The starting design is an antibody Fv modelled against a DUF2513 domain-containing protein from Weissella cibaria. All structures and binding outcomes here are computed, not measured.

Target: MYELTNDEFKILKYINNQVTTRGTFELIADRVARNPLYFITLKRAEIAINTLSKEKLIKYDDILKWTSITDEGNRVFFNTRSVRREKYLMWVVGLIWPVITSYISWQLKR

Starting design: VH: QVQLVQSGAEVRKPGASVKVSCKASGDTFYLVKFSWVRQAPGQGLEWMGGISLNWGTTNYAQAFQGRVTITANESTSTAYMELSSLRSEDTAIYYCARSTLFRQAIEYWGAGTLVTVSS VL: DIQMTQSPSTLSASIGDRVTITCRASEGIKNYLAWYQQKPGKAPKLLIYKASTLQSGAPSRFSGSGSGTDFTLTISSLQPDDFATYYCQQYKSSPYTFGGGTKLEIK

Structure prediction before any mutation:
């Protein structure tokens, strides 16, 4: 299974969140780069879109003038998102649990 | 660094056809466009047409519509330009040019292929 | 088709001069304009794209301005390496036409 870079994941996330519109690869690169929440430069967005297209994870329909995620692209995206959510949750638990145990220890000594 | 390697010089008689090739190497950028630009001796640059490598979509200048055919092989990153019904006025250097889908100004130029049309 | 008119067709200047070359489109092209430099026997080289953005590796003495229909290329202090022919090109709509060129010669 293809492993997404962070930049590639951000592009797929953007496309997945769009309800629908006509959108070329150029428009998507510009929109993602202009959004400060994505933390990606235009050049990096262009490179990510280029690689996603090469790997057949996204496609552009020249008749309909829109970009969509392929079946393989969806599979890779949702798997990556699930793995990342799981890792984040484990990191948060790992950070919070020592604080909780320290507080409990402190209360017991009172 | 991208390099565009064009096929060698050609000599043709009026009424014949010529096909010039252009192979890109040096990077793996996928979303590219190839253009063909000619320059007659002592004259300016003339855009002939272009092709999007990935979609195969072609555009031709009106002056060449019906005489020029531009094709590409995505797997070899190679573009081709065929010009038919040659005339002496078609004697020129034919440049291959490459841009990306995102920046359509021409970043990379081939060294040119001289096509001479004489009887 | 969008016609691109360059002026002057020939320009004589001395080293150190500030040089301005103009390009006019027959209809609005926003900022979809590029400038190329060509020396005799060589392929053209991109200098400016999007009307005003300097290509990586191009000398900083080159600058571009304009939008819509009227565009200029400026060389702030002419160097010996700058004697060449300059072309503008619109890439807003196919066919992506070139201007007629400006030959910059030593005075």
């Amino acid at each position: 299974m293809y492993e997404l870079t962070n930049d590639e994941f951000k592009i797929l996330k953007y496309i997945n969140n769009q309800v629908t519109t006509r959108g070329t690869f150029e428009l998507i690169a510009d929109r993602v780069a202009r959004n400060p929440l994505y933390f990606i430069t235009l050049k990096r967005a262009e490179i990510a879109i280029n690689t996603l297209s090469k790997e057949k994870l996204i496609k552009y329909d020249d008749i309909l003038k829109w970009t969509s995620i392929t079946d393989e692209g969806n599979r890779v995206f949702f798997n990556t998102r699930s793995v990342r959510r799981e890792k984040y949750l484990m990191w948060v638990v790992g950070l919070i649990w020592p604080v909780i145990t320290s507080y409990i220890s402190w209360q017991l000594k009172r | 660094q991208v390099q565009l390697v064009q096929s060698g010089a050609e000599v043709r008689k009026p009424g014949a056809s010529v096909k010039v090739s252009c192979k890109a190497s040096g990077d793996t950028f996928y979303l590219v466009k190839f253009s063909w630009v000619r320059q007659a001796p002592g004259q300016g640059l003339e855009w002939m047409g272009g092709i999007s490598l990935n979609w195969g979509t072609t555009n031709y200048a009106q002056a060449f519509q019906g005489r020029v055919t531009i094709t590409a092989n995505e797997s070899t990153s190679t573009a081709y330009m065929e010009l038919s019904s040659l005339r002496s006025e078609d004697t020129a250097i034919y440049y291959c040019a490459r841009s990306t889908l995102f920046r359509q100004a021409i970043e990379y130029w081939g060294a040119g292929t001289l096509v001479t049309v004489s009887s | 088709d969008i016609q691109m008119t360059q002026s002057p067709s020939t320009l004589s200047a001395s080293i150190g001069d500030r040089v301005t070359i103009t390009c006019r489109a027959s209809e609005g092209i926003k900022n979809y304009l590029a400038w190329y430099q060509q020396k005799p026997g060589k392929a053209p080289k991109l200098l400016i794209y999007k009307a005003s953005t300097l290509q990586s590796g191009a000398p900083s003495r080159f600058s571009g301005s304009g939008s819509g229909t009227d565009f200029t290329l400026t060389i702030s202090s002419l160097q010996p390496d700058d004697f060449a022919t300059y072309y503008c090109q619109q890439y807003k709509s196919s066919p992506y036409t070139f201007g007629g060129g400006t030959k910059l010669e030593i005075k």

Numbering is sequential along each chain. VH forms the interface: CDR-H1 lies along the target helix bearing Asn50, Ser53 and Lys54, while VH Leu31, Trp55, Leu101 and Phe102 gather around target Phe25. Each mutant is compared with the template, the best design so far.

## Mutant 1: VH 30 and 31

What do VH Y30Q and L31Y do? Both original residues make backbone hydrogen bonds with target Asn50. Tyr30 also contacts target Ser53, Lys54 and Lys56, while Leu31 rests against Phe25 and Ser53.

Result: Predicted binding is reduced, and no reliable pose emerges. Either mutation could be responsible.

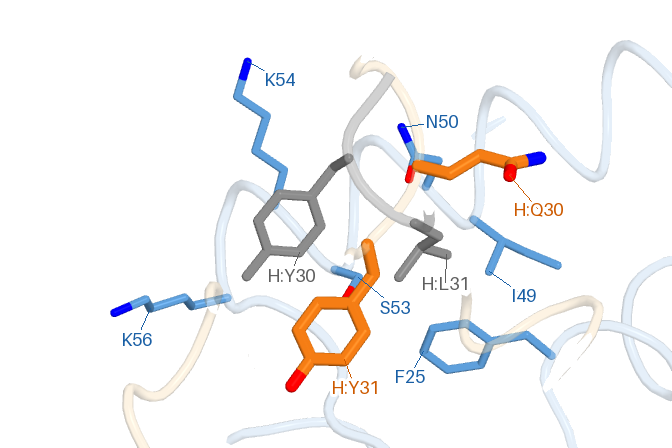
VH Y30Q and L31Y near target Phe25, Asn50 and Ser53, with old side chains gray, new ones orange and target residues blue. Only one of the repeated predictions is pictured each time, with dashes for its possible hydrogen bonds; the description keeps to bonds found in a majority of the models.

## Mutant 2: VH 102

Can glutamine serve in VH F102Q? Phe102, in CDR-H3, nestles against target Phe25, Glu26, Ala29, Glu46 and Ile49.

Result: The mutant ranks far worse and cannot be placed confidently. A polar amide probably suits this largely nonpolar patch poorly.

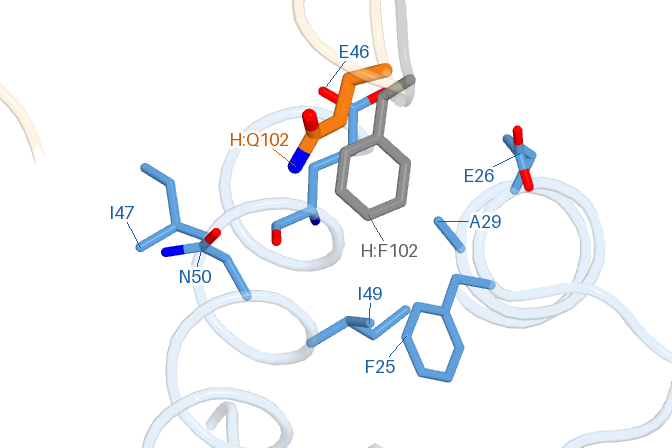
VH F102Q laid onto the template's pose, near target Phe25, Glu46 and Ile49.

## Mutant 3: VH 102

How does VH F102S, a small side chain on that same patch, fare?

Result: Predicted affinity is much lower, again with an uncertain pose. Serine likely cannot replace the ring's packing either.

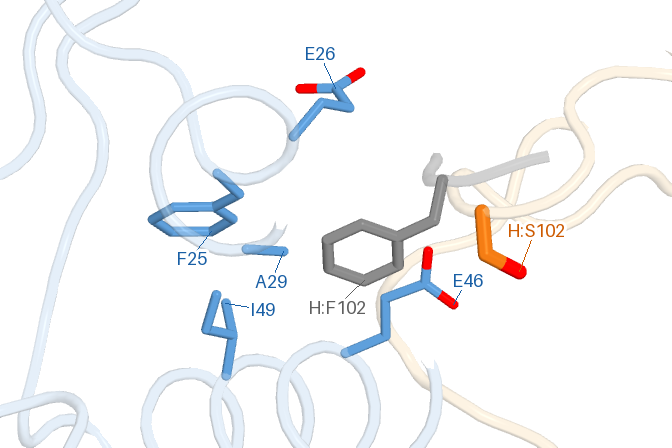
VH F102S laid onto the template's pose, near target Phe25, Ala29 and Ile49.

## Mutant 4: VH 28–30 and 102

What about VH T28V, F29K, Y30Q and F102R together? Thr28 grazes target Asn50 and Lys54, Phe29 leans on Asn50, and Tyr30 and Phe102 sit as before.

Result: The calculation strongly disfavors the mutant and settles on no pose. Losing Phe102 could suffice, though it is not isolated here.

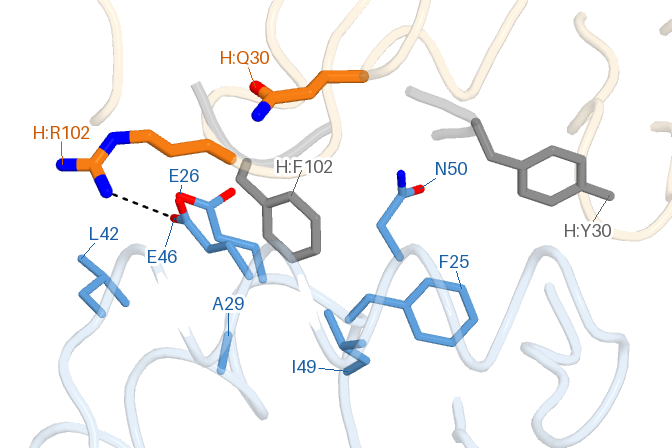
VH F102R and Y30Q with target Phe25, Glu46, Ile49 and Asn50.

## Mutant 5: VH 55 and 104

What happens with VH W55F and Q104E? Trp55, in CDR-H2, lies against target Phe25 and Tyr60, and Gln104 brushes Glu26.

Result: Predicted binding is improved, making this the template. Phe55 touches the same target rings only lightly and Glu104 has no steady partner, so the contacts do not explain the gain.

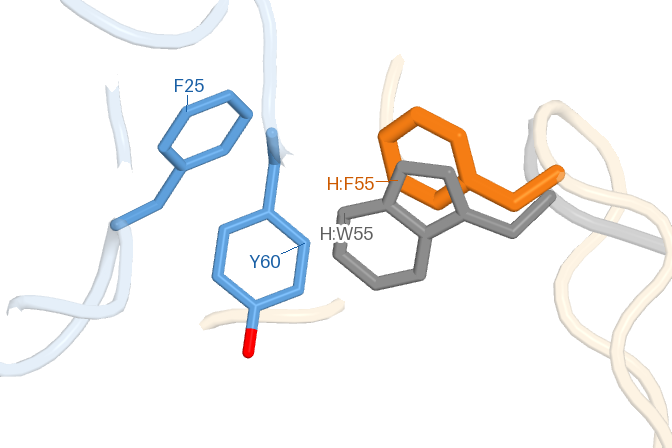
VH W55F beside target Phe25 and Tyr60.

## Mutant 6: VH 30 and VL 30

How do VH Y30K and VL K30E compare? VH Tyr30 spans target Asn50 to Lys56, while VL Lys30 has no lasting target contact.

Result: The mutant ranks worse, and its pose shifts. VH Lys30 only skims target Asn50, and VH Leu31 loses its hydrogen bond there, although VH Lys33 gains a salt bridge to target Asp62. A positive charge may be unwelcome near target Lys54 and Lys56.

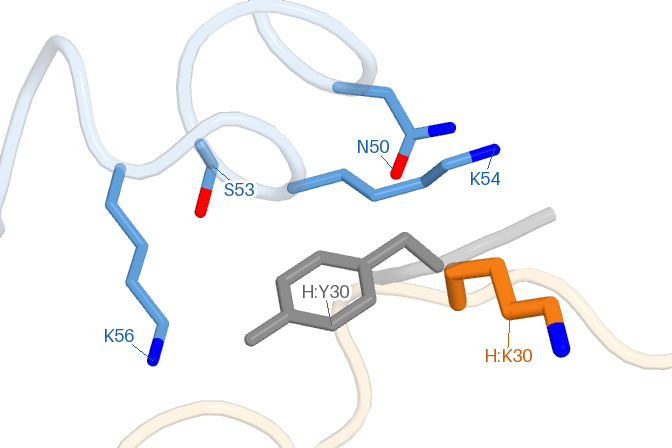
VH Y30K near target Asn50, Ser53, Lys54 and Lys56.

## Mutant 7: VL 92 and 96

Do VL K92Y and Y96E matter? Neither original CDR-L3 residue touches the target consistently.

Result: The calculation favors the pair, which joins the template. Neither new residue makes steady contact yet, but the pose shifts and VH Phe55 settles against target Phe25, suggesting an indirect benefit.

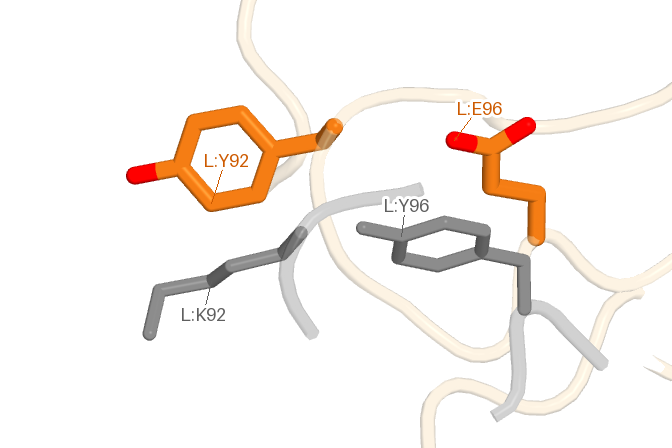
VL K92Y and Y96E, with no target residue close enough to draw.

## Mutant 8: VH 30

What does VH Y30N do alone? Tyr30 now rests on target Ser53 and Lys54.

Result: Predicted affinity is higher, and the mutation is kept. Asn30 merely brushes target Asn50, but VH Glu104 gains hydrogen bonds to target Thr24 and, through backbone, Glu26. The smaller residue may let CDR-H3 sit better.

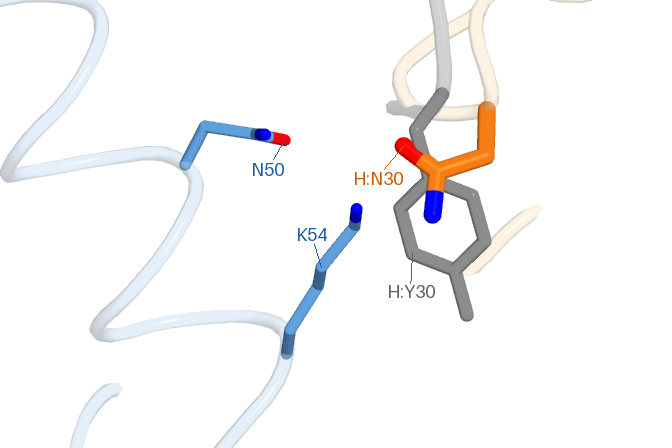
VH Y30N near target Asn50 and Lys54, with the old binder laid onto the new pose.

## Mutant 9: VH 55 and VL 92

What follows from VH F55A and VL Y92N? In this template, Phe55 contacts target Phe25, Lys59 and Tyr60, and Tyr92 has a backbone hydrogen bond with target Arg22.

Result: Predicted binding is greatly reduced, with no dependable pose. Alanine probably leaves a gap beside the target's rings, though the VL mutation may contribute.

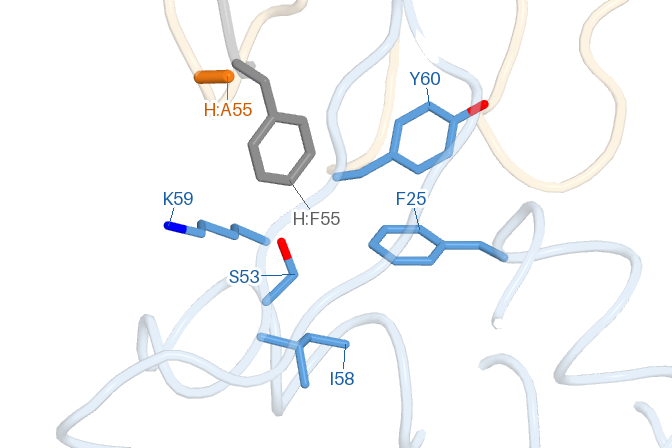
VH F55A near target Phe25, Lys59 and Tyr60.

## Mutant 10: VH 102 and VL 32

Can other rings serve in VH F102H and VL Y32F? Phe102 covers target Phe25, Glu46 and Ile49, while Tyr32 leans on target Arg22.

Result: This mutant ranks far worse and its placement is uncertain. Histidine's polarity may be the problem, but the lost VL hydroxyl could matter too.

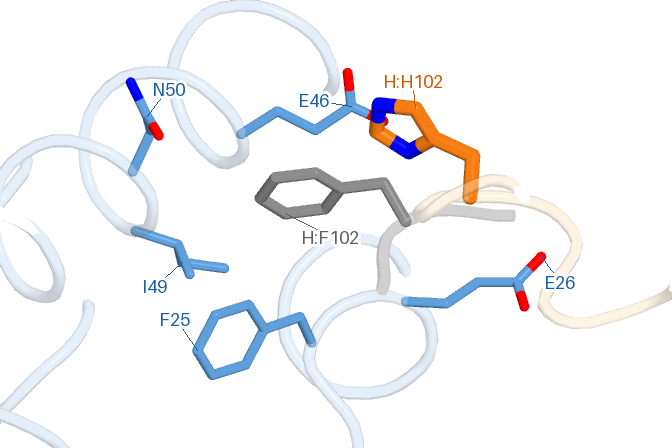
VH F102H laid onto the template's pose, near target Phe25, Glu46 and Ile49.

## Mutant 11: VH 55 and 58

How do VH F55L and T58R fare? Phe55 sits against target Phe25, Lys59 and Tyr60, and Thr58 grazes Ile63.

Result: Predicted affinity is much lower. Leu55 retains only target Tyr60, Arg58 finds no steady partner, and VH Thr57 leaves target Asp62 and Ile63. Leucine may lack the ring's reach.

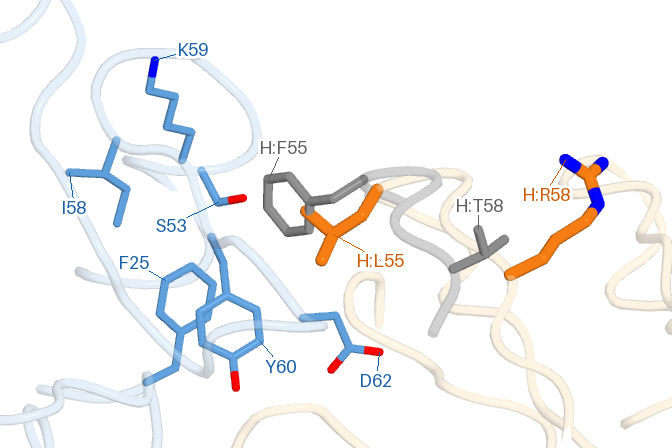
VH F55L and T58R with target Phe25, Tyr60 and Asp62.

## Mutant 12: VH 57 and 101

What about VH T57W and L101K? Thr57 touches target Asp62 and Ile63. Leu101 lies against target Phe25 and Tyr60, with a backbone-to-backbone hydrogen bond to Glu26.

Result: The pair is strongly disfavored by the calculation, and no clear pose forms. Tryptophan may crowd the target loop, or lysine may put a charge into hydrophobic packing.

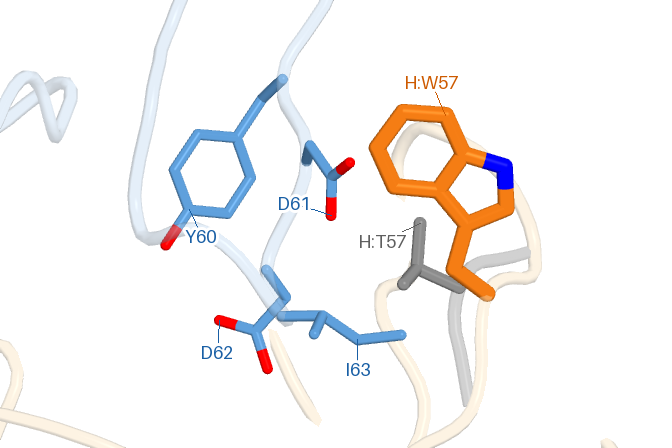
VH T57W laid onto the template's pose, near target Asp62 and Ile63.

## Mutant 13: VH 29, 30, 53 and 54

What do VH F29S, N30Y, L53P and N54A do together? Asn30 skims target Asn50, and the others have no steady contact.

Result: The mutant ranks better and becomes the template. The restored Tyr30 lies on target Ser53 and Lys54, VH Leu31 gains Ile49 and Ser53, and VH Phe55 reaches Ser53, while VH Thr57 loses its contacts. Ser29, Pro53 and Ala54 stay off the target and may reshape the loops, which could explain why tyrosine now fits.

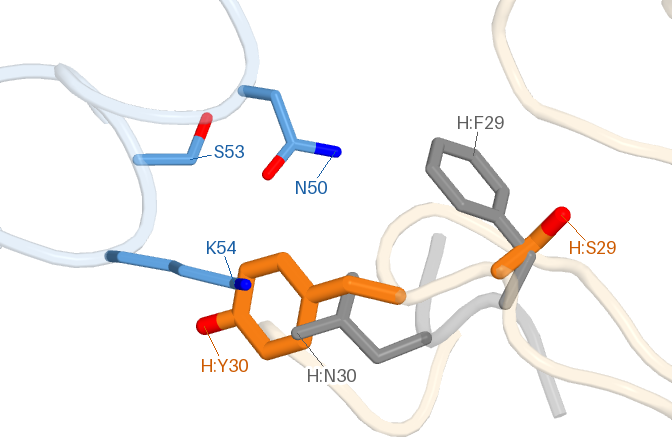
VH N30Y and F29S near target Asn50, Ser53 and Lys54.

## Mutant 14: VH 55 and VL 32, 50 and 91

How does VH F55L fare with VL Y32E, K50L and Y91T? Phe55 contacts target Phe25, Ser53, Lys59 and Tyr60. VL Tyr32 and Tyr91 hydrogen-bond with target Arg22, and VL Lys50 touches Glu26.

Result: Predicted binding is sharply reduced. Leu55 again misses target Phe25, and Glu32 and Thr91 both lose Arg22, though Leu50 still touches Glu26. Either loss could be costly.

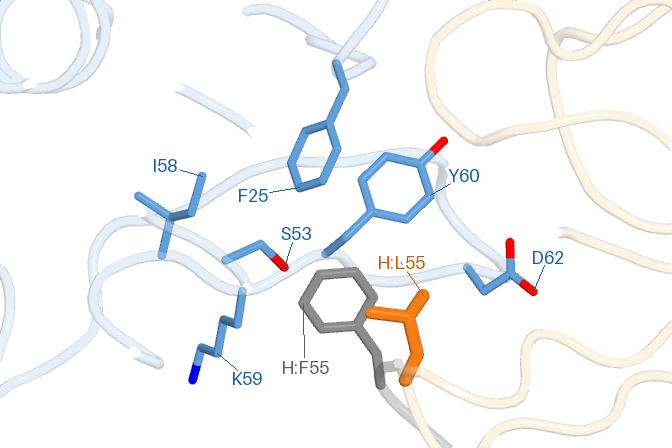
VH F55L with target Phe25, Tyr60 and Asp62.

## Mutant 15: VH 31 and 102

What happens with VH L31V and F102Y? Leu31 fits against target Phe25, Ile49, Asn50 and Ser53, and Phe102 against Phe25, Glu46 and Ile49.

Result: The mutant ranks far worse. Tyr102 keeps its packing and adds hydrogen bonds to the backbone of target Glu46 and Asn50, but Val31 makes only a backbone hydrogen bond with Asn50. Valine's shorter reach is a plausible cause, though tyrosine is not tested alone.

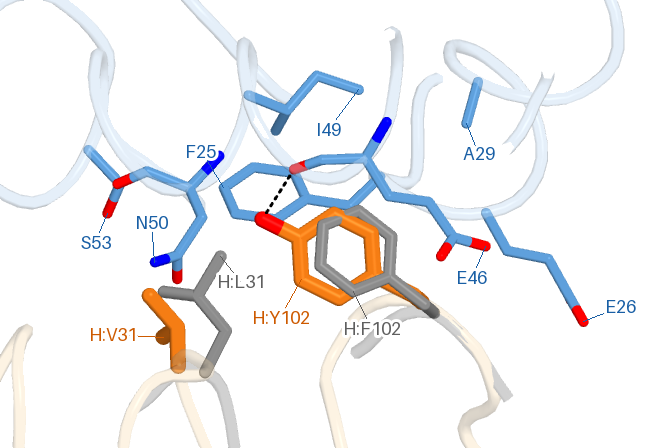
VH L31V and F102Y with target Phe25, Glu46, Ile49 and Asn50.

## Mutant 16: VH 31

Can VH L31F fill leucine's place against target Phe25, Ile49, Asn50 and Ser53?

Result: Predicted affinity is much lower. Phe31 misses target Ile49, VH Tyr30 and Phe55 leave Ser53, and VL Tyr32 loses its Arg22 hydrogen bond. The rigid ring probably displaces its neighbors.

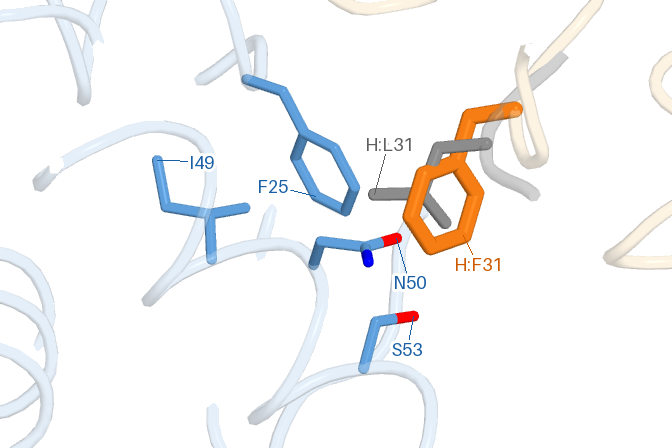
VH L31F near target Phe25, Ile49, Asn50 and Ser53.

## What the target wants

Mutant 13 is the best design, ranking far better than the start with a confidently predicted interface. It carries VH F29S, L53P, N54A, W55F and Q104E, plus VL K92Y and Y96E.

Final design: VH: QVQLVQSGAEVRKPGASVKVSCKASGDTSYLVKFSWVRQAPGQGLEWMGGISPAFGTTNYAQAFQGRVTITANESTSTAYMELSSLRSEDTAIYYCARSTLFREAIEYWGAGTLVTVSS VL: DIQMTQSPSTLSASIGDRVTITCRASEGIKNYLAWYQQKPGKAPKLLIYKASTLQSGAPSRFSGSGSGTDFTLTISSLQPDDFATYYCQQYYSSPETFGGGTKLEIK

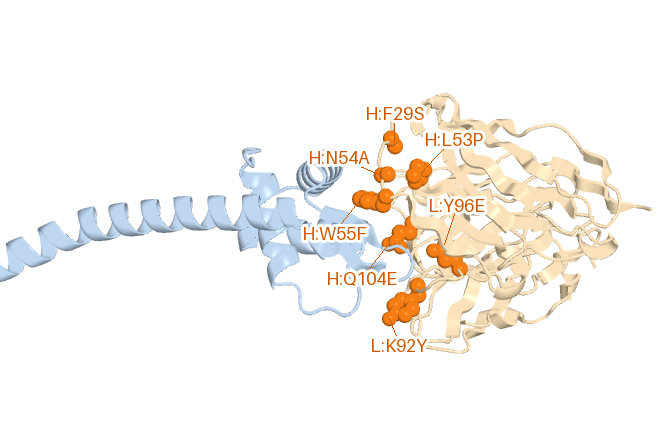
The final complex, with the target pale blue, the binder pale orange and side chains that differ from the start as orange spheres.

The predictions favor a closely fitted hydrophobic cluster around target Phe25: VH Leu31, Phe55, Leu101 and Phe102. Single mutations give the clearest evidence, supporting phenylalanine over glutamine or serine at VH 102 and leucine over phenylalanine at VH 31. Combined mutations suggest keeping a ring at VH 55 and avoiding charge at VH 101. VH 30 accepts tyrosine or asparagine, depending on context.

Polar contacts border this core in the final model. Target Arg22 meets VL Tyr32, Tyr91 and Tyr92 and forms a salt bridge with VH Glu104. VH Lys33 pairs with target Asp62, and VL Glu96 with target Lys65, although none of these charged binder residues is tested alone. Overall, the calculation favors preserving this rim and avoiding smaller, more polar or bulkier replacements in the final core.